Designing a nanobody against an archaeal Asn/Gln amidotransferase domain-containing protein

The chemical problem at this site was to cover greasy and charged groups with a single binding surface. On the target, an Asn/Gln amidotransferase domain-containing protein from Archaea, aromatic and aliphatic side chains lay among acids, amides and a lysine, spread over short strands, loops and helices. Burying such a mixture costs its polar groups their water, so a binder has to offer hydrogen bonds as well as a close fit.

Target sequence: MAITSEQYFYALNGAVLKNKNDLLEFLKTVDSSTFKHHVNLEKNDFANWIDGVLKEKRLAKKISQTNNPEEMINYIGETIKQKDQKKMDKKSVITLLVNSING

Starting nanobody: QVQLVESGGGLVQAGGSLRLSCAASGRTFSDYNMGWFRQAPGKERDIVAAIFPYGGRTYYADSVKGRFTISRDNAKNTVYLQMNSLKPEDTAVYYCNAFRSGPYGSSSSRSWGQGTQVTVSS

The predicted pose of the binder on its target:
């Protein structure tokens, strides 16, 4: 889903998330202090964004019920696998992680 | 509440440079992300660059990478956009805005100022 820059997610550490795939890759490498800024006892900024901007209410509910980034990665990844195919996401994720480490 | 005043726009030939300034007031300037946005006639307002409060992190739209530089001076409560190698497609009204991290619309200033016009002639 294409959104405008006034709907992007601007993370504390300077990452700019434009879609669900960006959020997935962000969660794989985010530092703990940045994550806890966005997900804590007061709020879950990712759930709010997924619901209000990406319009994925079932995913947003799952994300809102956890403070564990590994669980969020799994939930988000499942929504992508359901559209594409179950195995393709592993190779794509590995490639992106290598690029993120090198970048 | 943060109040923002843009300045520094004008008419410039292609290849030229301009430096935009955004003067902010308010106690929380250093905690805000600051962004420059632009709107050309008939187009949506779109981000050009952002500067984040911690670590000096920046974001640039692909169309301006390598040509524009955003910076901030917390002592002066001012954000700058240095625009080099200007092109006619950079013609737009430029706005600054302060926003907190997270989804943009949840924490951004509701009101946009009048902005500052940048016109790049060929």
């Amino acid at each position: 889903m294409a959104i405008t820059s006034e709907q992007y997610f601007y993370a504390l550490n300077g990452a700019v998330l434009k879609n669900k795939n960006d959020l997935l890759e962000f969660l794989k490498t985010v530092d703990s202090s940045t994550f806890k800024h966005h997900v804590n006892l007061e709020k879950n900024d990712f759930a709010n964004w997924i619901d209000g901007v990406l319009k994925e209410k079932r995913l947003a509910k799952k994300i809102s019920q956890t403070n564990n980034p590994e669980e969020m990665i799994n939930y988000i990844g499942e929504t992508i696998k359901q559209k594409d195919q179950k195995k393709m996401d592993k190779k794509s994720v590995i490639t992106l992680l290598v690029n993120s480490i090198n970048g | 509440q943060v109040q923002l005043v843009e300045s520094g726009g004008g008419l410039v030939q292609a290849g030229g440079s301009l430096r935009l300034s955004c003067a902010a007031s308010g106690r929380t300037f250093s905690d805000y992300n600051m962004g420059w946005f632009r709107q050309a006639p008939g187009k949506e307002r779109d981000i050009v660059a952002a500067i984040f409060p911690y670590g000096g992190r920046t974001y640039y739209a692909d169309s301006v990478k390598g040509r524009f530089t955003i910076s901030r001076d917390n002592a002066k409560n001012t954000v700058y956009l240095q625009m080099n190698s200007l092109k006619p497609e950079d013609t737009a009204v430029y706005y600054c805005n302060a926003f907190r991290s997270g989804p943009y619309g949840s924490s951004s200033s509701r009101s946009w100022g009048q902005g500052t016009q940048v016109t790049v002639s060929s």

Residues are numbered sequentially along each chain, not by an antibody scheme. All structures were predicted, and every effect on binding was judged from those models, not measured.

At the start, the nanobody's CDR2 lay against target residues from Tyr10 to Lys18. CDR3 reached the target's Glu6, Tyr8, Phe9, Tyr10, Asp45 and Trp49, while framework residues Asp46 and Ile47 hydrogen-bonded to the target's Ser5. Each step made changes to the template, meaning the best design so far, and was compared with it.

Step 1. F99H changed a CDR3 phenylalanine that rested against the target's Tyr10. It was predicted to be severely damaging, and no reliable complex emerged. Histidine kept a flat ring, but a smaller and more polar one, which probably made a poor cover for the tyrosine.

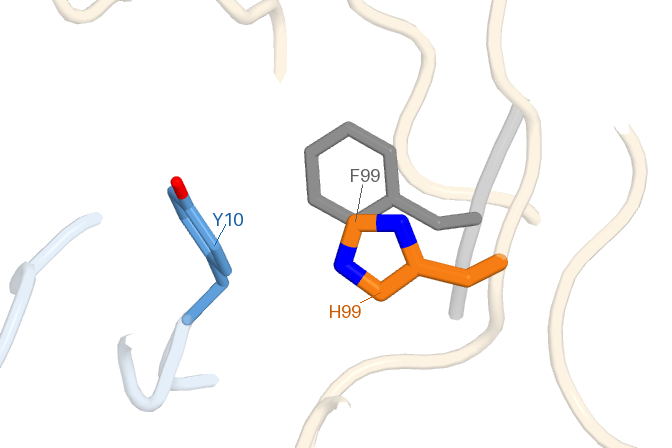
F99H near the target's Tyr10, with the old side chain in gray, the new one in orange and target residues in blue. These views use one predicted model apiece and draw its polar contacts as dashes; the description keeps to bonds found in a majority of the models.

Step 2. F52N and Y104N put amides in place of two rings. In CDR2, Phe52 had contacted the target's Tyr10 and Gly14; in CDR3, Tyr104 had contacted its Glu6 and Tyr10 and shared a backbone hydrogen bond with its Tyr8. The pair came out far behind in the prediction, with no dependable placement. Lost aromatic surface was a plausible cause, though either change could have been responsible.

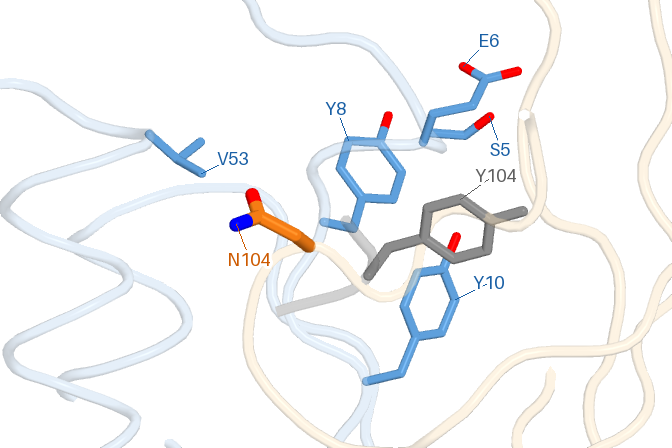
Y104N with the target's Ser5, Glu6, Tyr8, Tyr10 and Val53.

Step 3. F52S was combined with Y59M, at a CDR2 tyrosine that lay on the target's Val16 and Lys18 and hydrogen-bonded to the lysine. Together they were predicted to diminish binding sharply. The model found no convincing arrangement, perhaps because serine could not cover the target's Tyr10 and Gly14, and methionine lacked the tyrosine's hydroxyl.

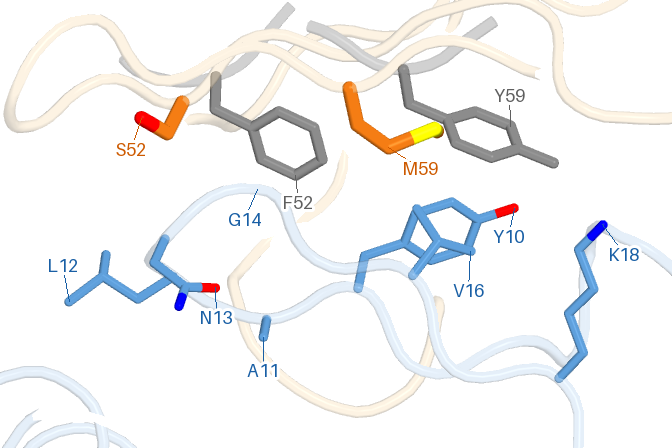
Y59M and F52S with the target's Tyr10, Gly14, Val16 and Lys18.

Step 4. G105L and R110W enlarged two CDR3 residues. Gly105 had only grazed the target's Glu6, and Arg110 had no lasting contact. This design came out ahead in the prediction and became the template. Leu105 packed against Glu6 and formed a backbone hydrogen bond with it, while Trp110 made no consistent contact. The leucine thus offered the likelier explanation, although neither change was tested alone.

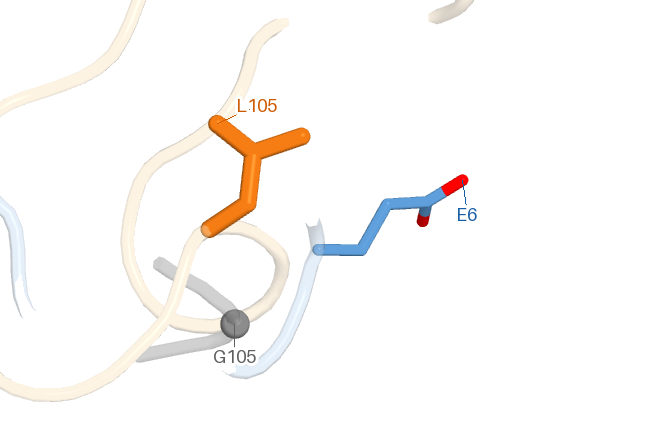
G105L beside the target's Glu6.

Step 5. R100D reversed a CDR3 charge that had no regular target partner. P103G removed a proline that sat against the target's Phe9, Asp45 and Trp49 and hydrogen-bonded to Trp49 through its backbone. The combination was computed to be highly unfavorable. Asp100 found no partner, and Gly103 took over the backbone bond to the target's Tyr10 from the nanobody's Gly102. Contacts formed elsewhere, but the nanobody's Tyr59 lost its bond to Lys18 and its Ser101 left Leu12. A loop loosened by glycine may have slipped out of register.

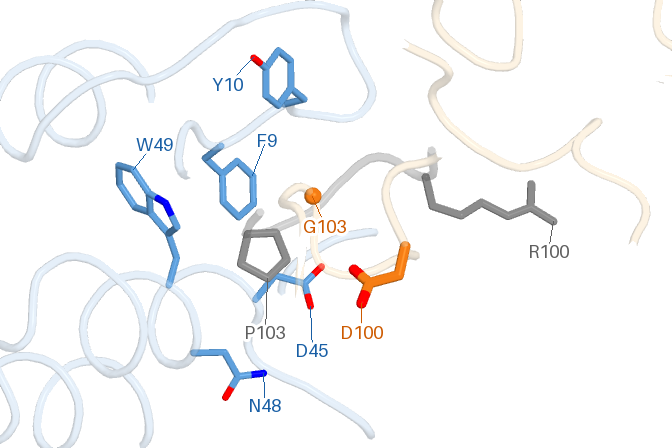
P103G and R100D with the target's Phe9, Tyr10, Asp45 and Trp49.

Step 6. Y59V shortened the side chain that reached the target's Val16 and Lys18, and P103W put a bulky ring at the position facing its Phe9 and Trp49. The predicted damage was severe, and the binding geometry became uncertain. Valine could not supply the hydrogen bond, and tryptophan may have been too large for the proline's space.

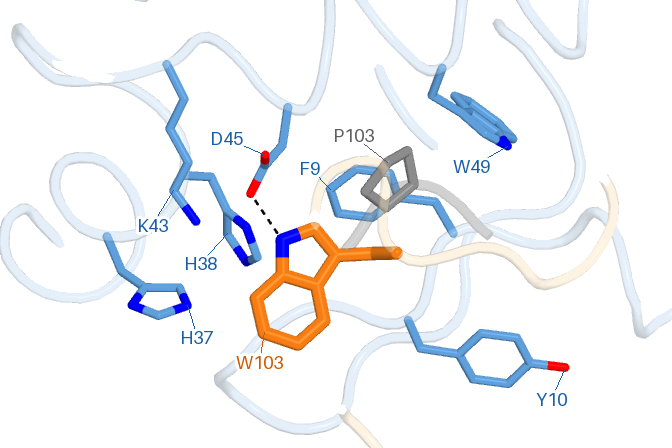
P103W with the target's Phe9, His38, Asp45 and Trp49.

Step 7. F99V trimmed the ring on the target's Tyr10, while Y104W enlarged a residue that, in this template, touched the target's Gln7 and Val53. The variant fell far behind in the prediction and gave no trustworthy complex. Less cover for Tyr10 would fit step 1, but crowding by the tryptophan was also possible.

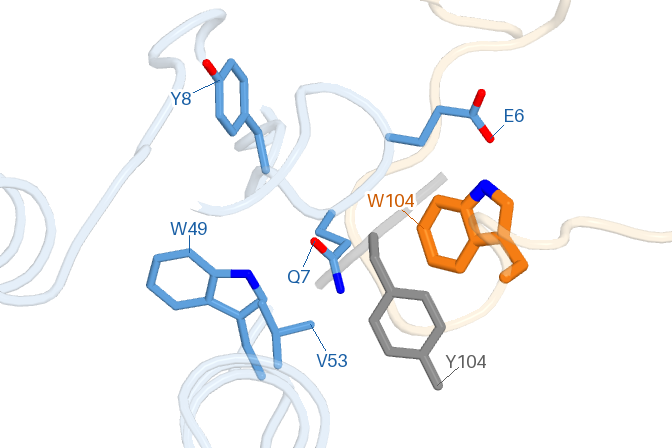
Y104W, laid onto the earlier design's pose, with the target's Glu6, Gln7, Trp49 and Val53.

Step 8. F52H changed only the ring lying over the target's Tyr10 and Gly14. It was predicted to diminish binding greatly, leaving the nanobody without a well-defined position. Glycine exposes its backbone to broad, flat partners, and this patch apparently favored a nonpolar phenyl ring over a polar imidazole.

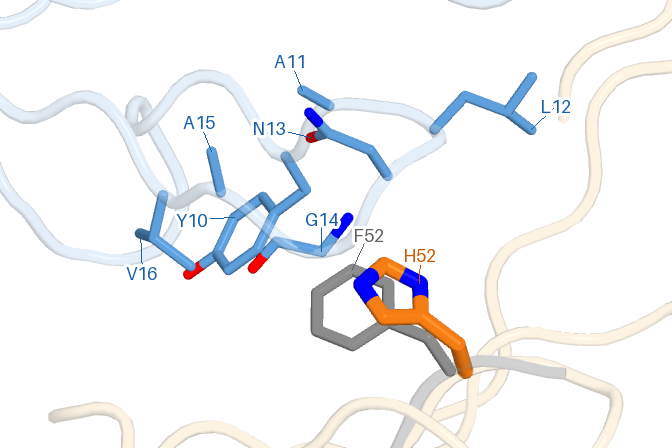
F52H, laid onto the earlier design's pose, with the target's Tyr10, Asn13, Gly14 and Val16.

Step 9. P103G again removed the proline from the target's Phe9, Asp45 and Trp49, this time with L105F at the residue contacting its Glu6. The pair was computed to be unfavorable. Phe105 kept the leucine's contacts, while Gly103 traded the proline's for a backbone bond to the target's Tyr10. The nanobody's Phe37 reached Glu6 and its Tyr104 reached Trp49, but these gains apparently did not make up for the missing proline.

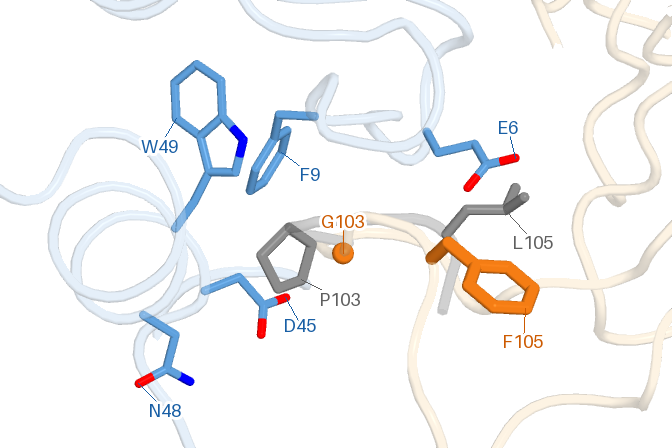
P103G and L105F with the target's Glu6, Phe9, Asp45 and Trp49.

Step 10. F52I placed a branched chain over the target's Tyr10 and Gly14, and P103A reduced the proline beside its Phe9 and Trp49 to a methyl group. The result was computed to be strongly unfavorable, with no credible docking. Both replacements were nonpolar, which suggested that shape or rigidity mattered at one or both positions.

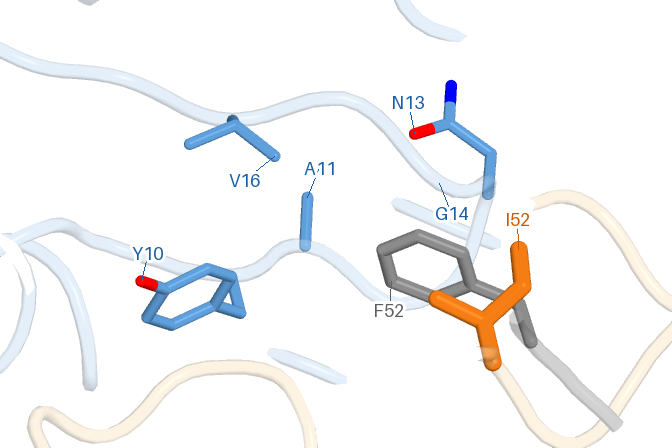
F52I with the target's Tyr10, Asn13, Gly14 and Val16.

Step 11. N33W enlarged a CDR1 residue that only brushed the target's Tyr10, and F52N removed the neighboring ring from Tyr10 and Gly14. These changes were predicted to be very damaging. No reliable complex formed in the model, so a new ring at position 33 did not appear to stand in for Phe52, and may have clashed itself.

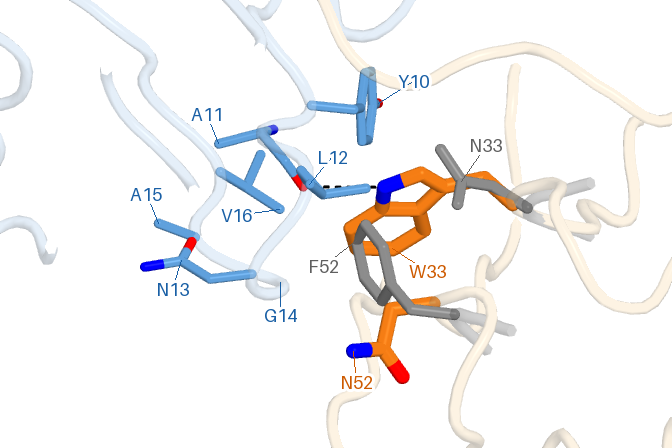
N33W and F52N with the target's Tyr10, Leu12, Asn13 and Gly14.

Step 12. Y59L and F99L substituted leucine for the ring on the target's Val16 and Lys18 and for the ring on its Tyr10. The design came out well behind in the prediction, a large setback with no settled orientation. Leucine preserved hydrophobicity but offered neither a flat face nor a hydroxyl, and either loss could have mattered.

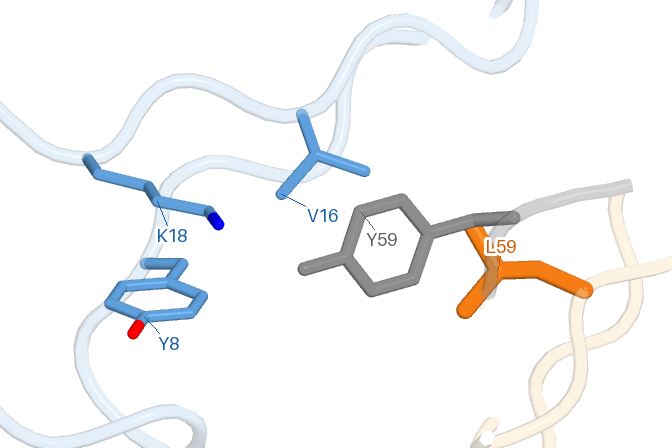
Y59L with the target's Tyr8, Val16 and Lys18.

Step 13. Y104N, now alone, replaced the tyrosine that touched the target's Gln7 and Val53. It was predicted to boost binding and joined the template. Asn104 made only light contact with the target's Glu6 and Tyr10, but the nanobody's Phe37 now packed on Ser5 and Glu6, and its Leu105 reached Asn48. The smaller residue probably let its neighbors settle closer. This also cast suspicion on F52N in step 2, although the template had differed.

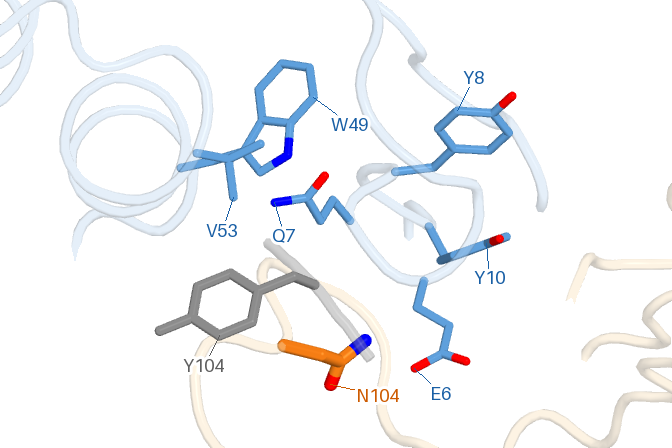
Y104N with the target's Glu6, Gln7, Tyr10 and Val53.

Step 14. D31T removed a negative charge from a CDR1 position with no persistent target contact. It was predicted to be tolerated, with essentially no difference, and the template stayed as it was. Thr31 likewise remained clear of the target, which probably explained the indifference.

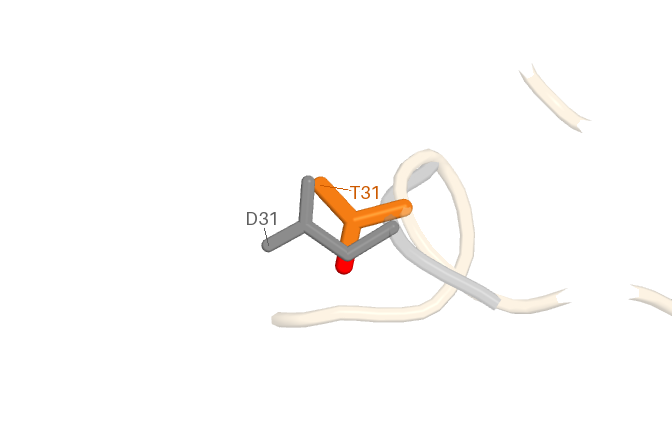
D31T, with no target residue near enough to be drawn.

Step 15. G102N added a side chain to the CDR3 glycine whose backbone hydrogen-bonded with that of the target's Tyr10. The variant came out behind in the prediction. That bond disappeared, and Asn102 only skimmed the target's Phe9 and Trp49. The close backbone approach may have depended on glycine's small size or conformational freedom.

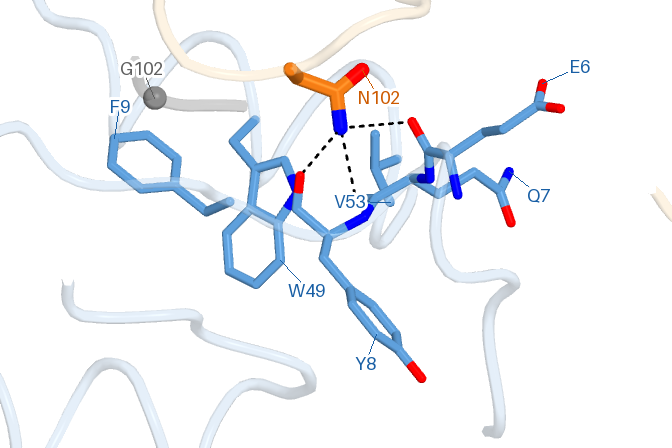
G102N, with the old binder laid onto the new pose, near the target's Tyr8, Phe9 and Trp49.

Step 16. G102Y tried a ring at the same glycine, the backbone partner of the target's Tyr10. It was predicted to diminish binding substantially. Tyr102 packed against the target's Phe9, Trp49 and Val53, but the nanobody shifted. Its Ser101 took over the Tyr10 bond and left Leu12, its Pro103 moved from Phe9 to Glu6, and its Phe37 lost Ser5. The added packing seemed to come at the price of a displaced loop.

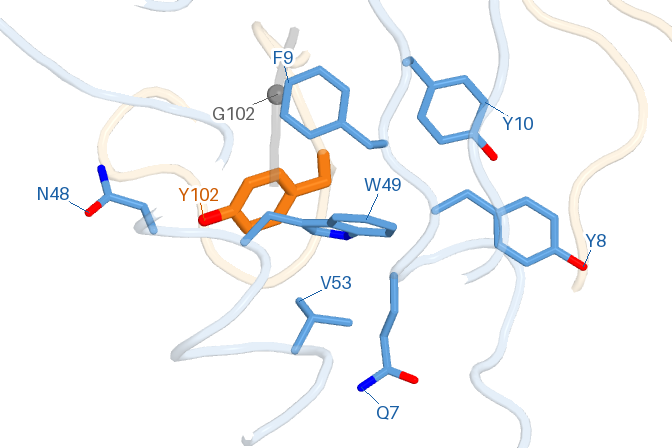
G102Y, with the old binder laid onto the new pose, near the target's Phe9, Tyr10, Trp49 and Val53.

Step 17. D31T returned alongside R100E, both at positions without sustained target contact. The pair was predicted to be advantageous, and both changes entered the template. Neither new residue touched the target consistently, so the contacts did not explain the gain. Since D31T alone had been neutral, R100E was implicated, by itself or together with the threonine.

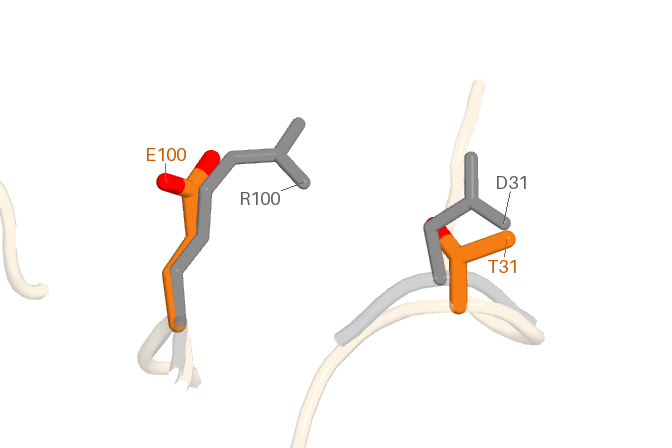
D31T and R100E, with no target residue within drawing range.

Step 18. F52N took the ring off the target's Tyr10 and Gly14, while G102N altered the glycine bonded to Tyr10's backbone. Together they were computed to be deeply unfavorable, and the complex could not be placed with confidence. Changes at each position had already been costly on their own, and the pair probably undermined both kinds of grip on Tyr10.

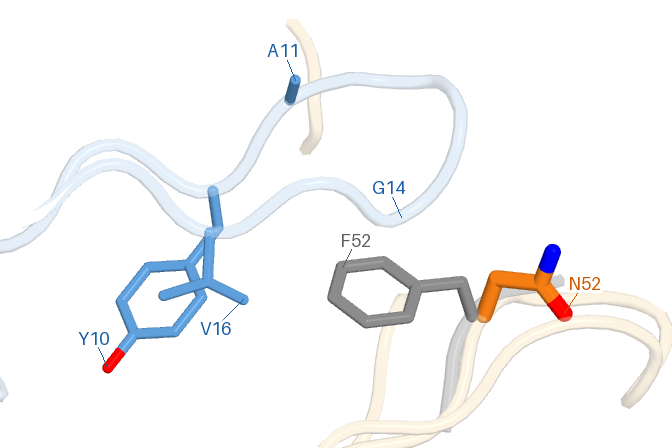
F52N, laid onto the earlier design's pose, with the target's Tyr10, Ala11, Gly14 and Val16.

Step 19. Y59L, by itself, replaced the tyrosine spanning the target's Val16 and Lys18. It was predicted to be damaging. Leu59 still packed on Val16 but lost both the packing and the hydrogen bond with Lys18, suggesting that tyrosine's reach and hydroxyl were useful. The heavier loss in step 12 probably involved F99L as well, though on a different template.

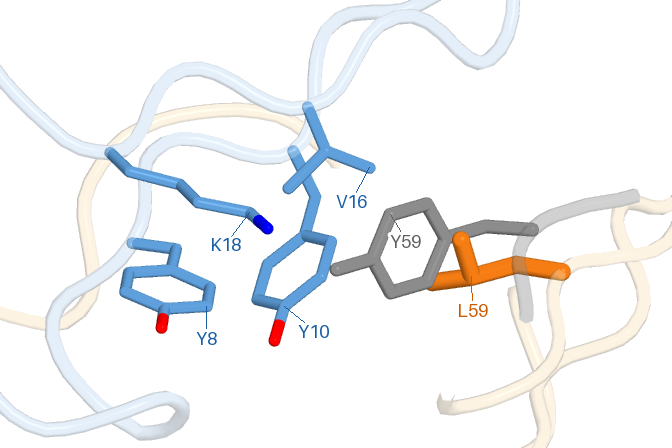
Y59L with the target's Tyr8, Tyr10, Val16 and Lys18.

The best design was the template from step 17, carrying D31T, R100E, Y104N, G105L and R110W. It came out far ahead of the start in the prediction, with a confidently modelled interface.

Final nanobody: QVQLVESGGGLVQAGGSLRLSCAASGRTFSTYNMGWFRQAPGKERDIVAAIFPYGGRTYYADSVKGRFTISRDNAKNTVYLQMNSLKPEDTAVYYCNAFESGPNLSSSSWSWGQGTQVTVSS

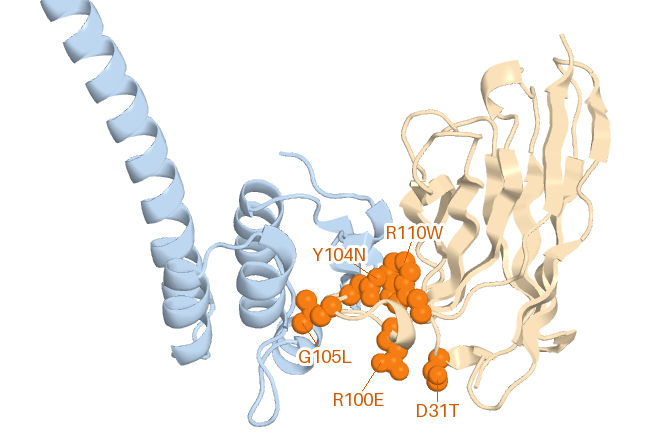
The final complex, with the target in pale blue, the nanobody in pale orange and side chains that differ from the start as orange spheres.

In this model, the nanobody's Asn104 hydrogen-bonded to the backbone of the target's Glu6, and its Leu105 lay against Asn48 and Gly52. Its Trp110 had come to rest on the target's Glu6 and Tyr10. The framework also surrounded Glu6, with packing from Phe37 and Trp112 and a salt bridge from Arg45.

Overall, the predictions favored a binder built around the target's Tyr10, with nonpolar rings at binder positions 52 and 99 and a glycine at 102 to pair with its backbone. They favored proline at 103 against the target's Phe9 and Trp49, and tyrosine at 59 to span its Val16 and Lys18. Near the target's Glu6, they preferred the compact, polar Asn104 to tyrosine, and Leu105 with Trp110 to the original pair. Glu100 accompanied a gain that remained unexplained. The changes to avoid, by these predictions, were polar rings at 52 or 99, side chains at 102 and loss of the reach to Lys18. Aliphatic replacements at 52 and 99, and any replacement of Pro103, also fared poorly, though these were only tested alongside other changes.